The surface of the target that the binder covers is a greasy patch ringed by charge. F95 sits at its center on a helix, with P94, A98, A102 and L103 nearby and V60 reaching in from a loop. The helix also carries the positive R99, while the acids D25, E62, D93 and D96 lie around the patch. The target is a STAS/SEC14 domain-containing protein from Asticcacaulis, and the binder is a nanobody, whose three variable loops (CDR1, CDR2 and CDR3) do most of the touching. Structures and binding effects alike were computed, the effects being judged from modelled complexes and how good their interfaces looked; nothing was measured. Residues are numbered sequentially along each chain.

Target sequence: MPRPLRLSHLIDTDNNLLIVTARGDYTSEGFVDALIDLYQKIEKPWLYDRILDMRSAQGVVELSDLMRAAAWLTQAAGTPPPPRRRLALISNDPFDRARLNALGDAFPKAFIQLFDRRDEAIEWLASSQP

Starting binder sequence: QVQLQESGGGLVQAGGSLRLSCAASGRTDGIYDVGWFRQAPGKEREFVAAVFLSFGIPYNADSVKGRFTISRDNAKNTVSLQMNSLKPEDTAVYYCAALTKDRDVGVYRSYWGQGTQVTVSS

In the starting model, binder F52 in CDR2 and L99 in CDR3 packed on target F95, as did D33, which also formed a salt bridge with target R99. Binder Y32 lay on V60 and hydrogen-bonded to E62. Each mutant below was built on the incumbent, the best design so far, and compared with it.

The first mutant combined V to Y at position 34 in CDR1 with S to G at position 54 in CDR2. V34 had only grazed target F95, and S54 had made slight contact with target E62 and R99. Per the model, binding after the two substitutions moved downward relative to the incumbent, so the starting design stayed. Y34 still only grazed F95, G54 touched nothing steadily, and binder F55 lost its packing on target R99. The larger Y apparently bought no new contact to offset that loss, though the pair cannot be separated.

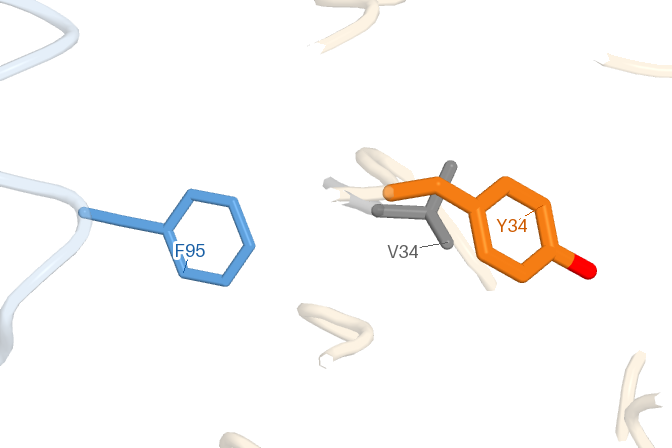
Close-up of V34Y near target F95, with the old side chain in gray, the new one in orange and the target residue in blue. Throughout, dashed lines are the polar contacts of just the one model drawn; the description keeps to bonds found in a majority of the models.

Next came G to L at position 35 in CDR1 with Y to D at position 59 in CDR2. G35 had brushed F95, while Y59 had packed on target N101 and A102. Carrying both substitutions, the binder was predicted to bind like the incumbent, which was kept. L35 now packed on F95, but D59 kept only A102, and F52 let go of F95. Greasy contact gained at 35 may have balanced contact lost elsewhere.

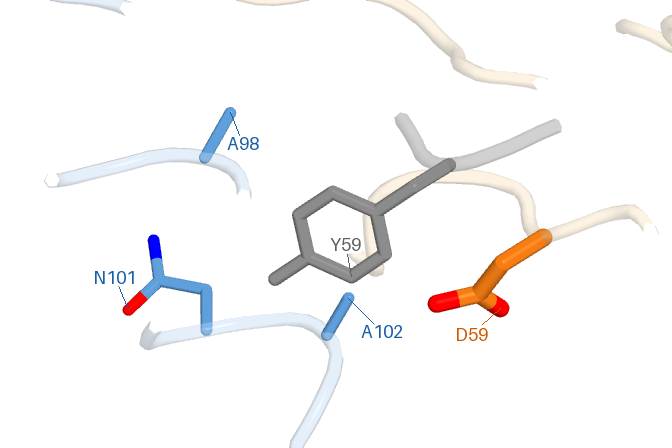
Close-up of Y59D beside target A98, N101 and A102.

The third mutant carried a single substitution, F to L at position 52 in CDR2. F52 had packed on target F95, A98 and R99. Binding to the target was again what was assessed, and the mutant was predicted to bind as strongly as the incumbent, which remained. L52 held F95 and R99 but lost A98. Leucine is smaller but still greasy, which probably explains why so little changed.

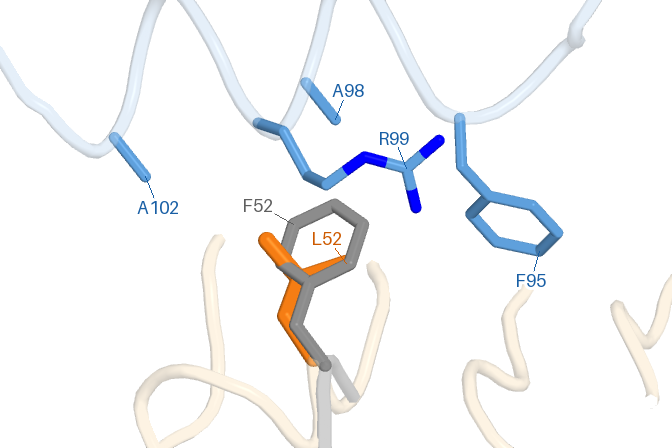
Close-up of F52L with target F95, A98, R99 and A102.

Positions 35 and 59 were then changed together again, this time G to E at 35 and Y to Q at 59. The old residues were the same: G35 grazing F95, and Y59 on N101 and A102. Per the model, binding moved sharply downward, and the incumbent stayed. The mutant's placement on the target was too uncertain for its contacts to be read. One possible reason is that E35 put a charge beside the greasy F95, but Q59 arrived with it and may share the blame.

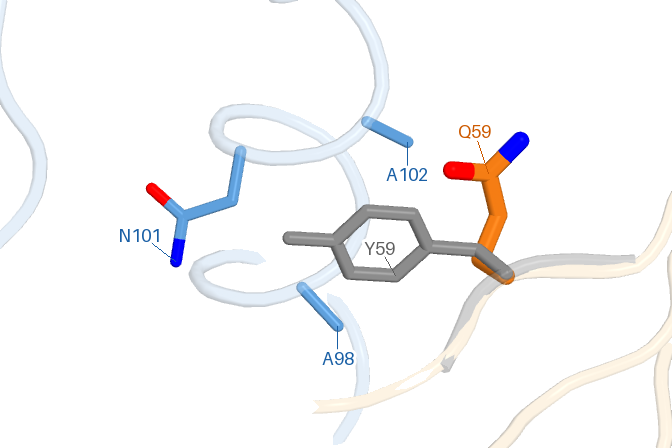
Close-up of Y59Q near target A98, N101 and A102, with the mutant laid onto the earlier design's pose.

The next mutant paired F to L at position 55 in CDR2 with L to R at position 99 in CDR3. F55 had packed on target R99 and A102, and L99 on F95. Carrying these substitutions, the binder was predicted to bind better than the incumbent and replaced it. L55 packed on target L103. Binder R99 kept F95, added V60, and formed salt bridges with target D93 and D96, despite lying close to the like-charged target R99. Those two acids offer a likely reason for the gain, though L55 may have contributed.

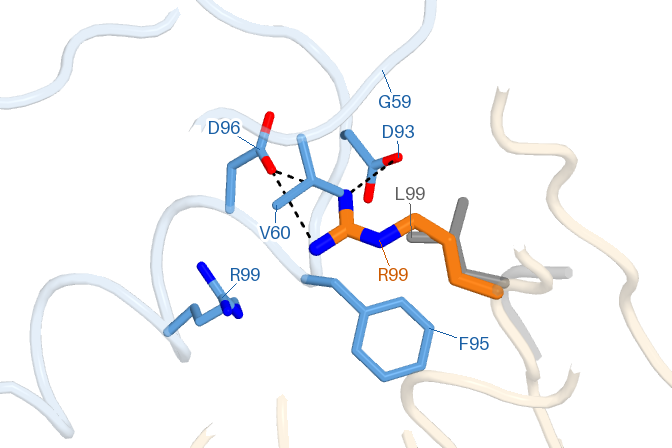
Close-up of L99R among target G59, V60, D93, F95, D96 and R99.

On this new incumbent, T became L at position 100 and Y became I at position 108, both in CDR3. T100 had made no steady contact; Y108 had packed on target G59 and V60, with its backbone hydrogen-bonded to Q58. Binding to the target was assessed once more, and the mutant was predicted to bind more strongly than the incumbent, whose place it took. L100 still touched nothing steadily. I108 kept the backbone hydrogen bond and V60, while binder Y32 gained packing and a hydrogen bond with target R99. That added polar contact may account for the gain, but the two substitutions were not separated.

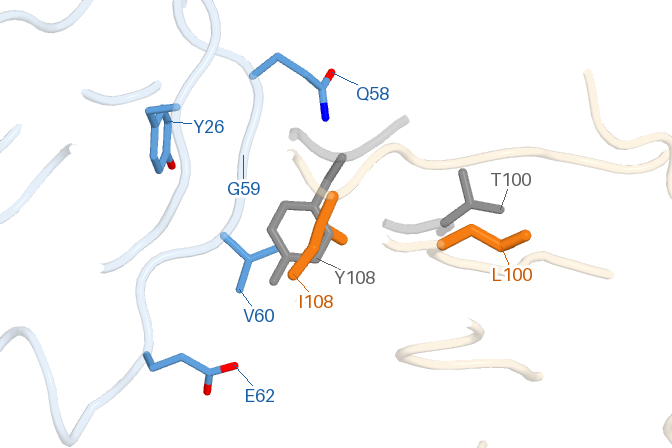
Close-up of T100L and Y108I near target Y26, Q58, G59, V60 and E62.

Position 108 was changed again, from I to F. I108 had packed on V60 and held Q58 through its backbone. Per the model, binding after this substitution moved downward relative to the incumbent, which was retained. F108 packed on G59 and V60, but the backbone hydrogen bond was gone, and Y32 lost its contacts with target R99. The bulkier ring probably cost more in polar contacts than it added in greasy ones.

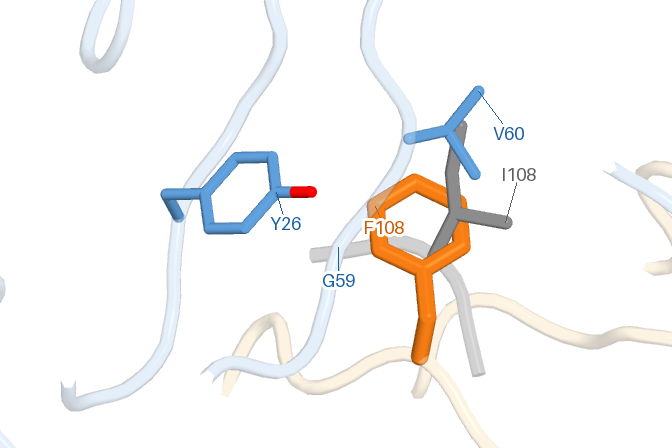
Close-up of I108F beside target Y26, G59 and V60.

Another single substitution was A to M at position 97 in CDR3, where A97 had packed on F95. Carrying it, the binder was predicted to bind worse than the incumbent, which was kept. M97 reached P94 as well as F95, and F52 regained F95, so the contacts do not explain the drop. The longer side chain may simply have fitted poorly in a space that suited a small one.

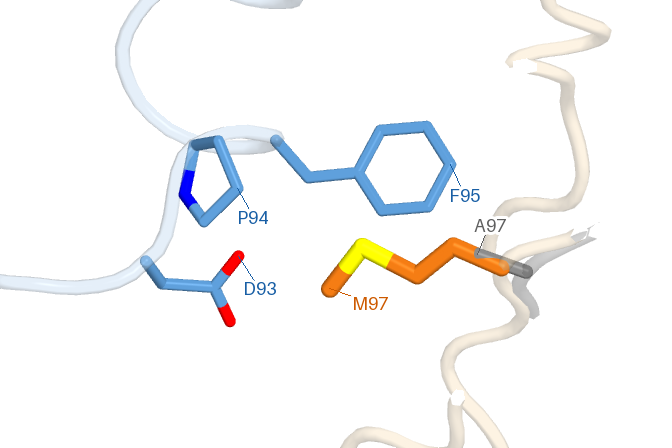
Close-up of A97M with target D93, P94 and F95.

The following mutant combined Y to V at position 32 in CDR1 with R to I at position 99 in CDR3. Y32 had packed on target V60, E62 and R99 and hydrogen-bonded to the last two; binder R99 had held V60, F95, D93 and D96. For binding to the target, the mutant was predicted to be far weaker than the incumbent, which stayed. V32 made no steady contact, and I99 kept only F95. Both new residues are greasy and uncharged, so they could not replace the lost hydrogen bonds and salt bridges.

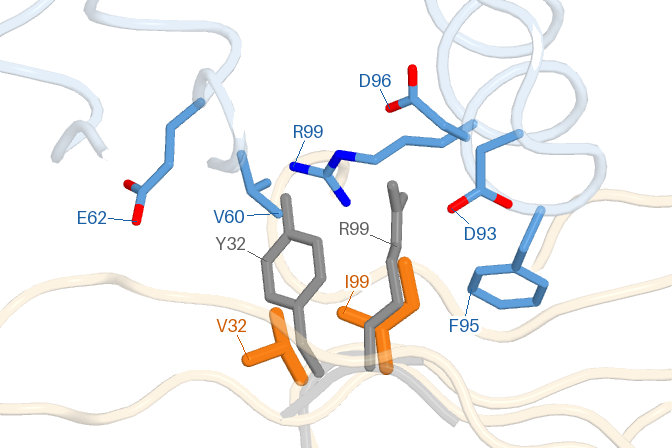
Close-up of Y32V and R99I among target V60, E62, D93, F95, D96 and R99.

Y32 was changed again, now to N, together with S to T at position 110 in CDR3. Y32 had the contacts just described, and S110 had hydrogen-bonded to target D93. Per the model, binding moved far downward, and the incumbent was retained. N32 merely grazed E62, and binder D33 lost its salt bridge with target R99. T110 kept D93 and added F95. The short N probably could not replace the broad, aromatic Y, although the substitutions were made together.

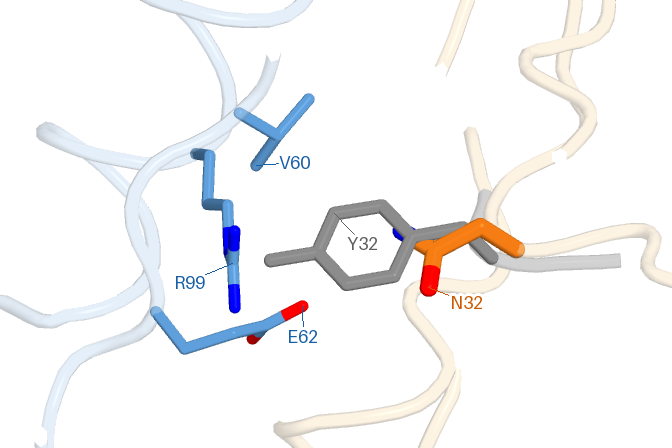
Close-up of Y32N near target V60, E62 and R99.

Next, A became W at position 97 and R became D at position 109, both in CDR3. A97 had packed on F95; R109 had packed on Q58 and formed a salt bridge with target D25. Carrying both substitutions, the binder was predicted to bind far worse than the incumbent, which held its place. W97 packed on P94 and F95, but D109 touched nothing steadily, and binder R99 and V107 lost contacts. Placing a negative charge near the acidic D25 is one likely problem; the bulky W may be another.

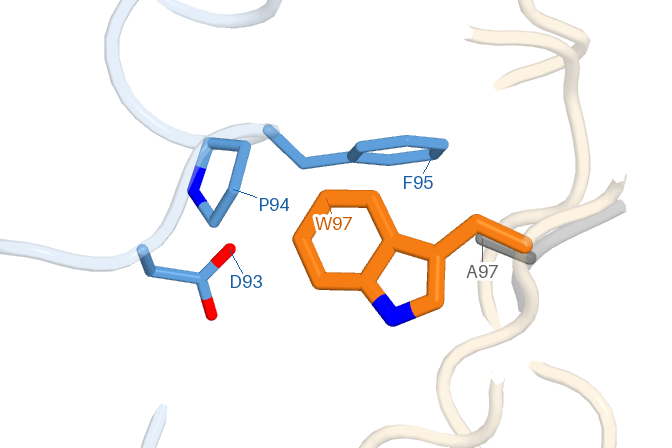
Close-up of A97W beside target D93, P94 and F95.

The next pair was S to W at position 54 in CDR2 and R to V at position 99 in CDR3. S54 had hydrogen-bonded to target R99, and binder R99 had its salt bridges with D93 and D96. Binding to the target was assessed as before, and the mutant was predicted to bind much less strongly than the incumbent, which remained. W54 only grazed V60 and E62. V99 packed on P94 and F95, and Y32 lost its hydrogen bonds. Uncharged V could not pair with the acids, a probable part of the loss, with W54 possibly adding to it.

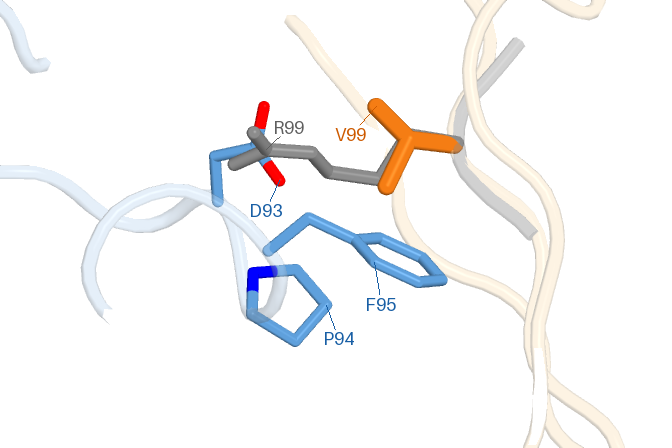
Close-up of R99V near target D93, P94 and F95, with the old binder laid onto the new pose.

R109 was then changed alone, to M. It had packed on target Q58 and formed its salt bridge with D25. Per the model, binding after this substitution moved neither up nor down relative to the incumbent, which was kept. M109 still packed on Q58 but gave up the salt bridge. That charge pair therefore seems to have contributed little by itself.

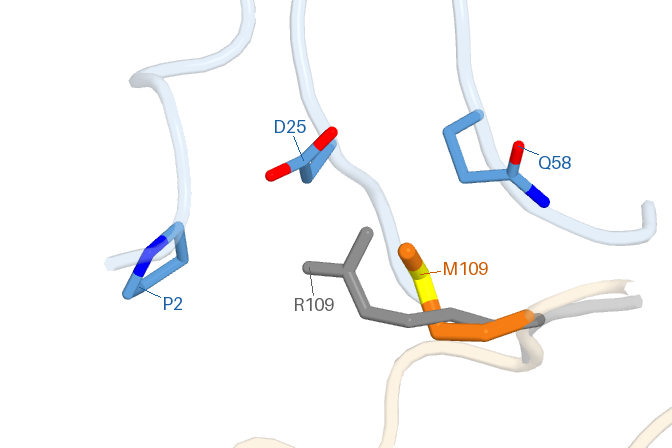
Close-up of R109M with target P2, D25 and Q58.

Another mutant joined Y to R at position 59 in CDR2 with V to K at position 107 in CDR3. Y59 had packed on N101 and A102, and V107 on target D25, Y26 and Q58. Carrying these substitutions, the binder was predicted to bind far worse than the incumbent, which stayed. R59 kept only A102 and K107 only D25, while Y32 lost its contacts with target R99. Replacing two largely greasy contacts with charged side chains probably hurt, but the shares are unknown.

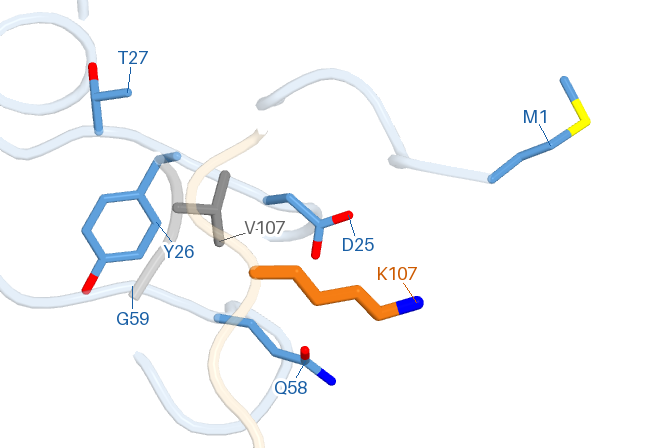
Close-up of V107K among target M1, D25, Y26, T27, Q58 and G59.

V107K returned, this time beside R to Y at position 99. V107 and binder R99 had the contacts already given. In its binding to the target, the mutant was predicted to be far weaker than the incumbent, which was retained. Y99 packed on V60, D93, F95 and target R99 and hydrogen-bonded to D93, yet K107 made no steady contact, and both Y32 and S54 lost their hydrogen bonds to target R99. Y can hydrogen-bond but lacks the positive charge that had paired with D93 and D96, a likely part of the loss.

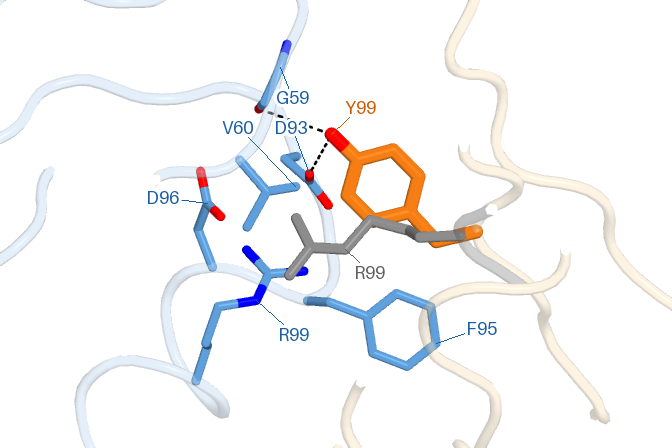
Close-up of R99Y near target G59, V60, D93, F95, D96 and R99.

The next mutant carried I to V at position 108 and S to T at position 110. I108 had packed on V60 with its backbone bonded to Q58, and S110 had hydrogen-bonded to D93. Per the model, binding moved neither up nor down, and the incumbent stayed. V108 kept both contacts; T110 kept D93 and added F95. Both replacements resemble the originals in size and polarity, which fits the result.

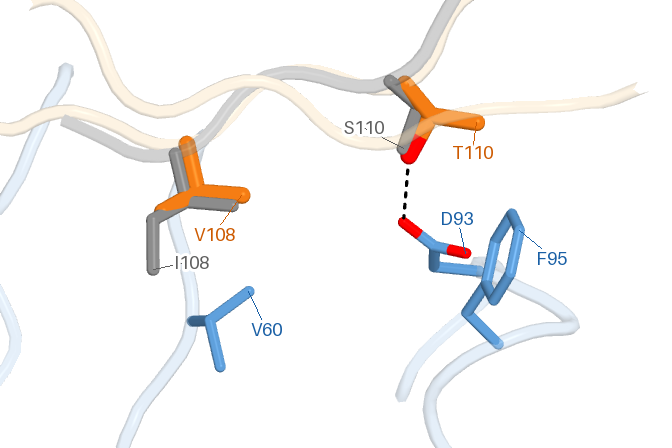
Close-up of I108V and S110T with target V60, D93 and F95.

L to R at position 55 in CDR2 was tried alone. L55 had packed on target R99 and L103. Carrying this substitution, the binder was predicted to bind worse than the incumbent, which was kept. R55 scarcely met L103 and no longer packed on target R99. A positive side chain near that like-charged residue was probably unfavorable.

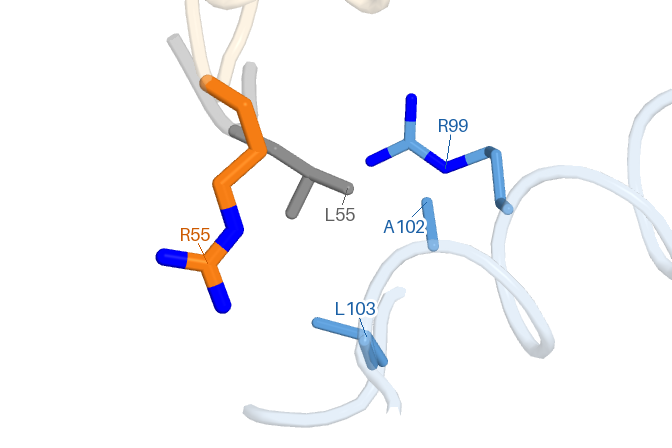
Close-up of L55R beside target R99, A102 and L103.

A further single substitution was V to T at position 105 in CDR3, where V105 had packed on target P2. Binding to the target was assessed, and the mutant was predicted to bind more strongly than the incumbent and took over. T105 packed on the same P2, so the contacts do not explain the gain.

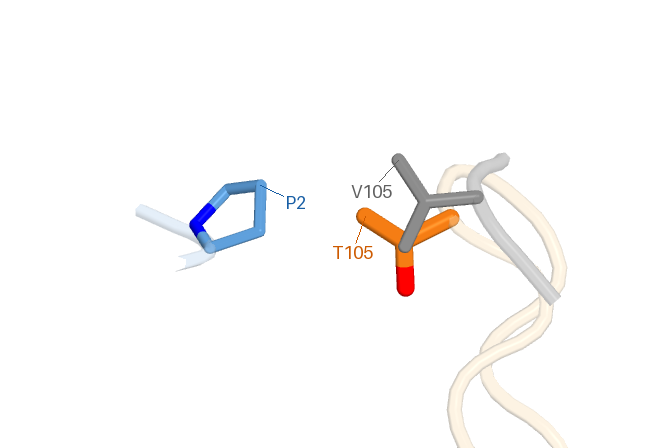
Close-up of V105T near target P2.

This mutant was the overall best, predicted to bind far better than the starting design, with a confidently modelled interface. It carried F55L, L99R, T100L, V105T and Y108I.

Final binder sequence: QVQLQESGGGLVQAGGSLRLSCAASGRTDGIYDVGWFRQAPGKEREFVAAVFLSLGIPYNADSVKGRFTISRDNAKNTVSLQMNSLKPEDTAVYYCAARLKDRDTGVIRSYWGQGTQVTVSS

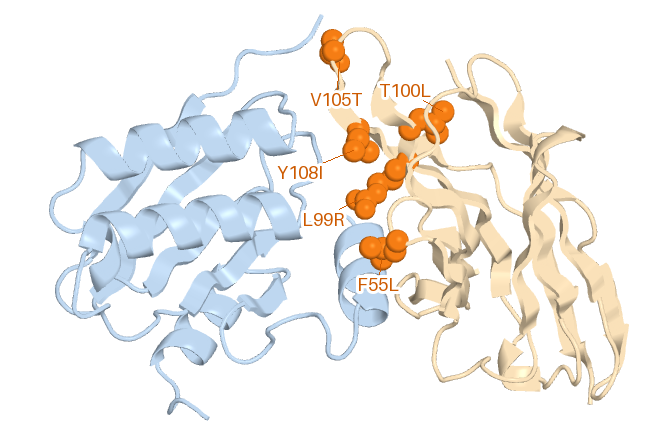
The whole final complex, with the target in pale blue, the binder in pale orange and the side chains that differ from the start as orange spheres.

What this target wants, as far as the predictions favor anything, is a greasy core with well-placed charge around it. At position 99, they favored a positive R that could reach D93 and D96: I, V and Y all came with large losses, though always beside a second substitution. At 32, they favored Y, which packed on V60 and hydrogen-bonded to E62 and R99; V and N did badly, again in company.

Around the greasy patch, position 97 favored a small A, since M alone was worse and W was far worse alongside R109D. Position 108 suited a branched aliphatic residue, I or V, better than F. Position 55 favored L over R, and 52 accepted F or L. Framework F37, F47 and W112 also packed on the target, and D33 paired with target R99, but none of these was tested.

At the edges, R109 could become M at little predicted cost, so its salt bridge looks dispensable; D there remains a risk near D25. S or T at 110 kept the hydrogen bond to D93. T at 105 was favored over V for reasons the contacts do not show. K at 107 appeared only in much weaker mutants, so V is the safer choice. Y59 is less certain: D was tolerated beside G35L, while Q and R came with large losses in other pairs.

The main things to avoid are a positive charge at 55 near target R99, bulk at 97, and the loss of binder R99 or Y32.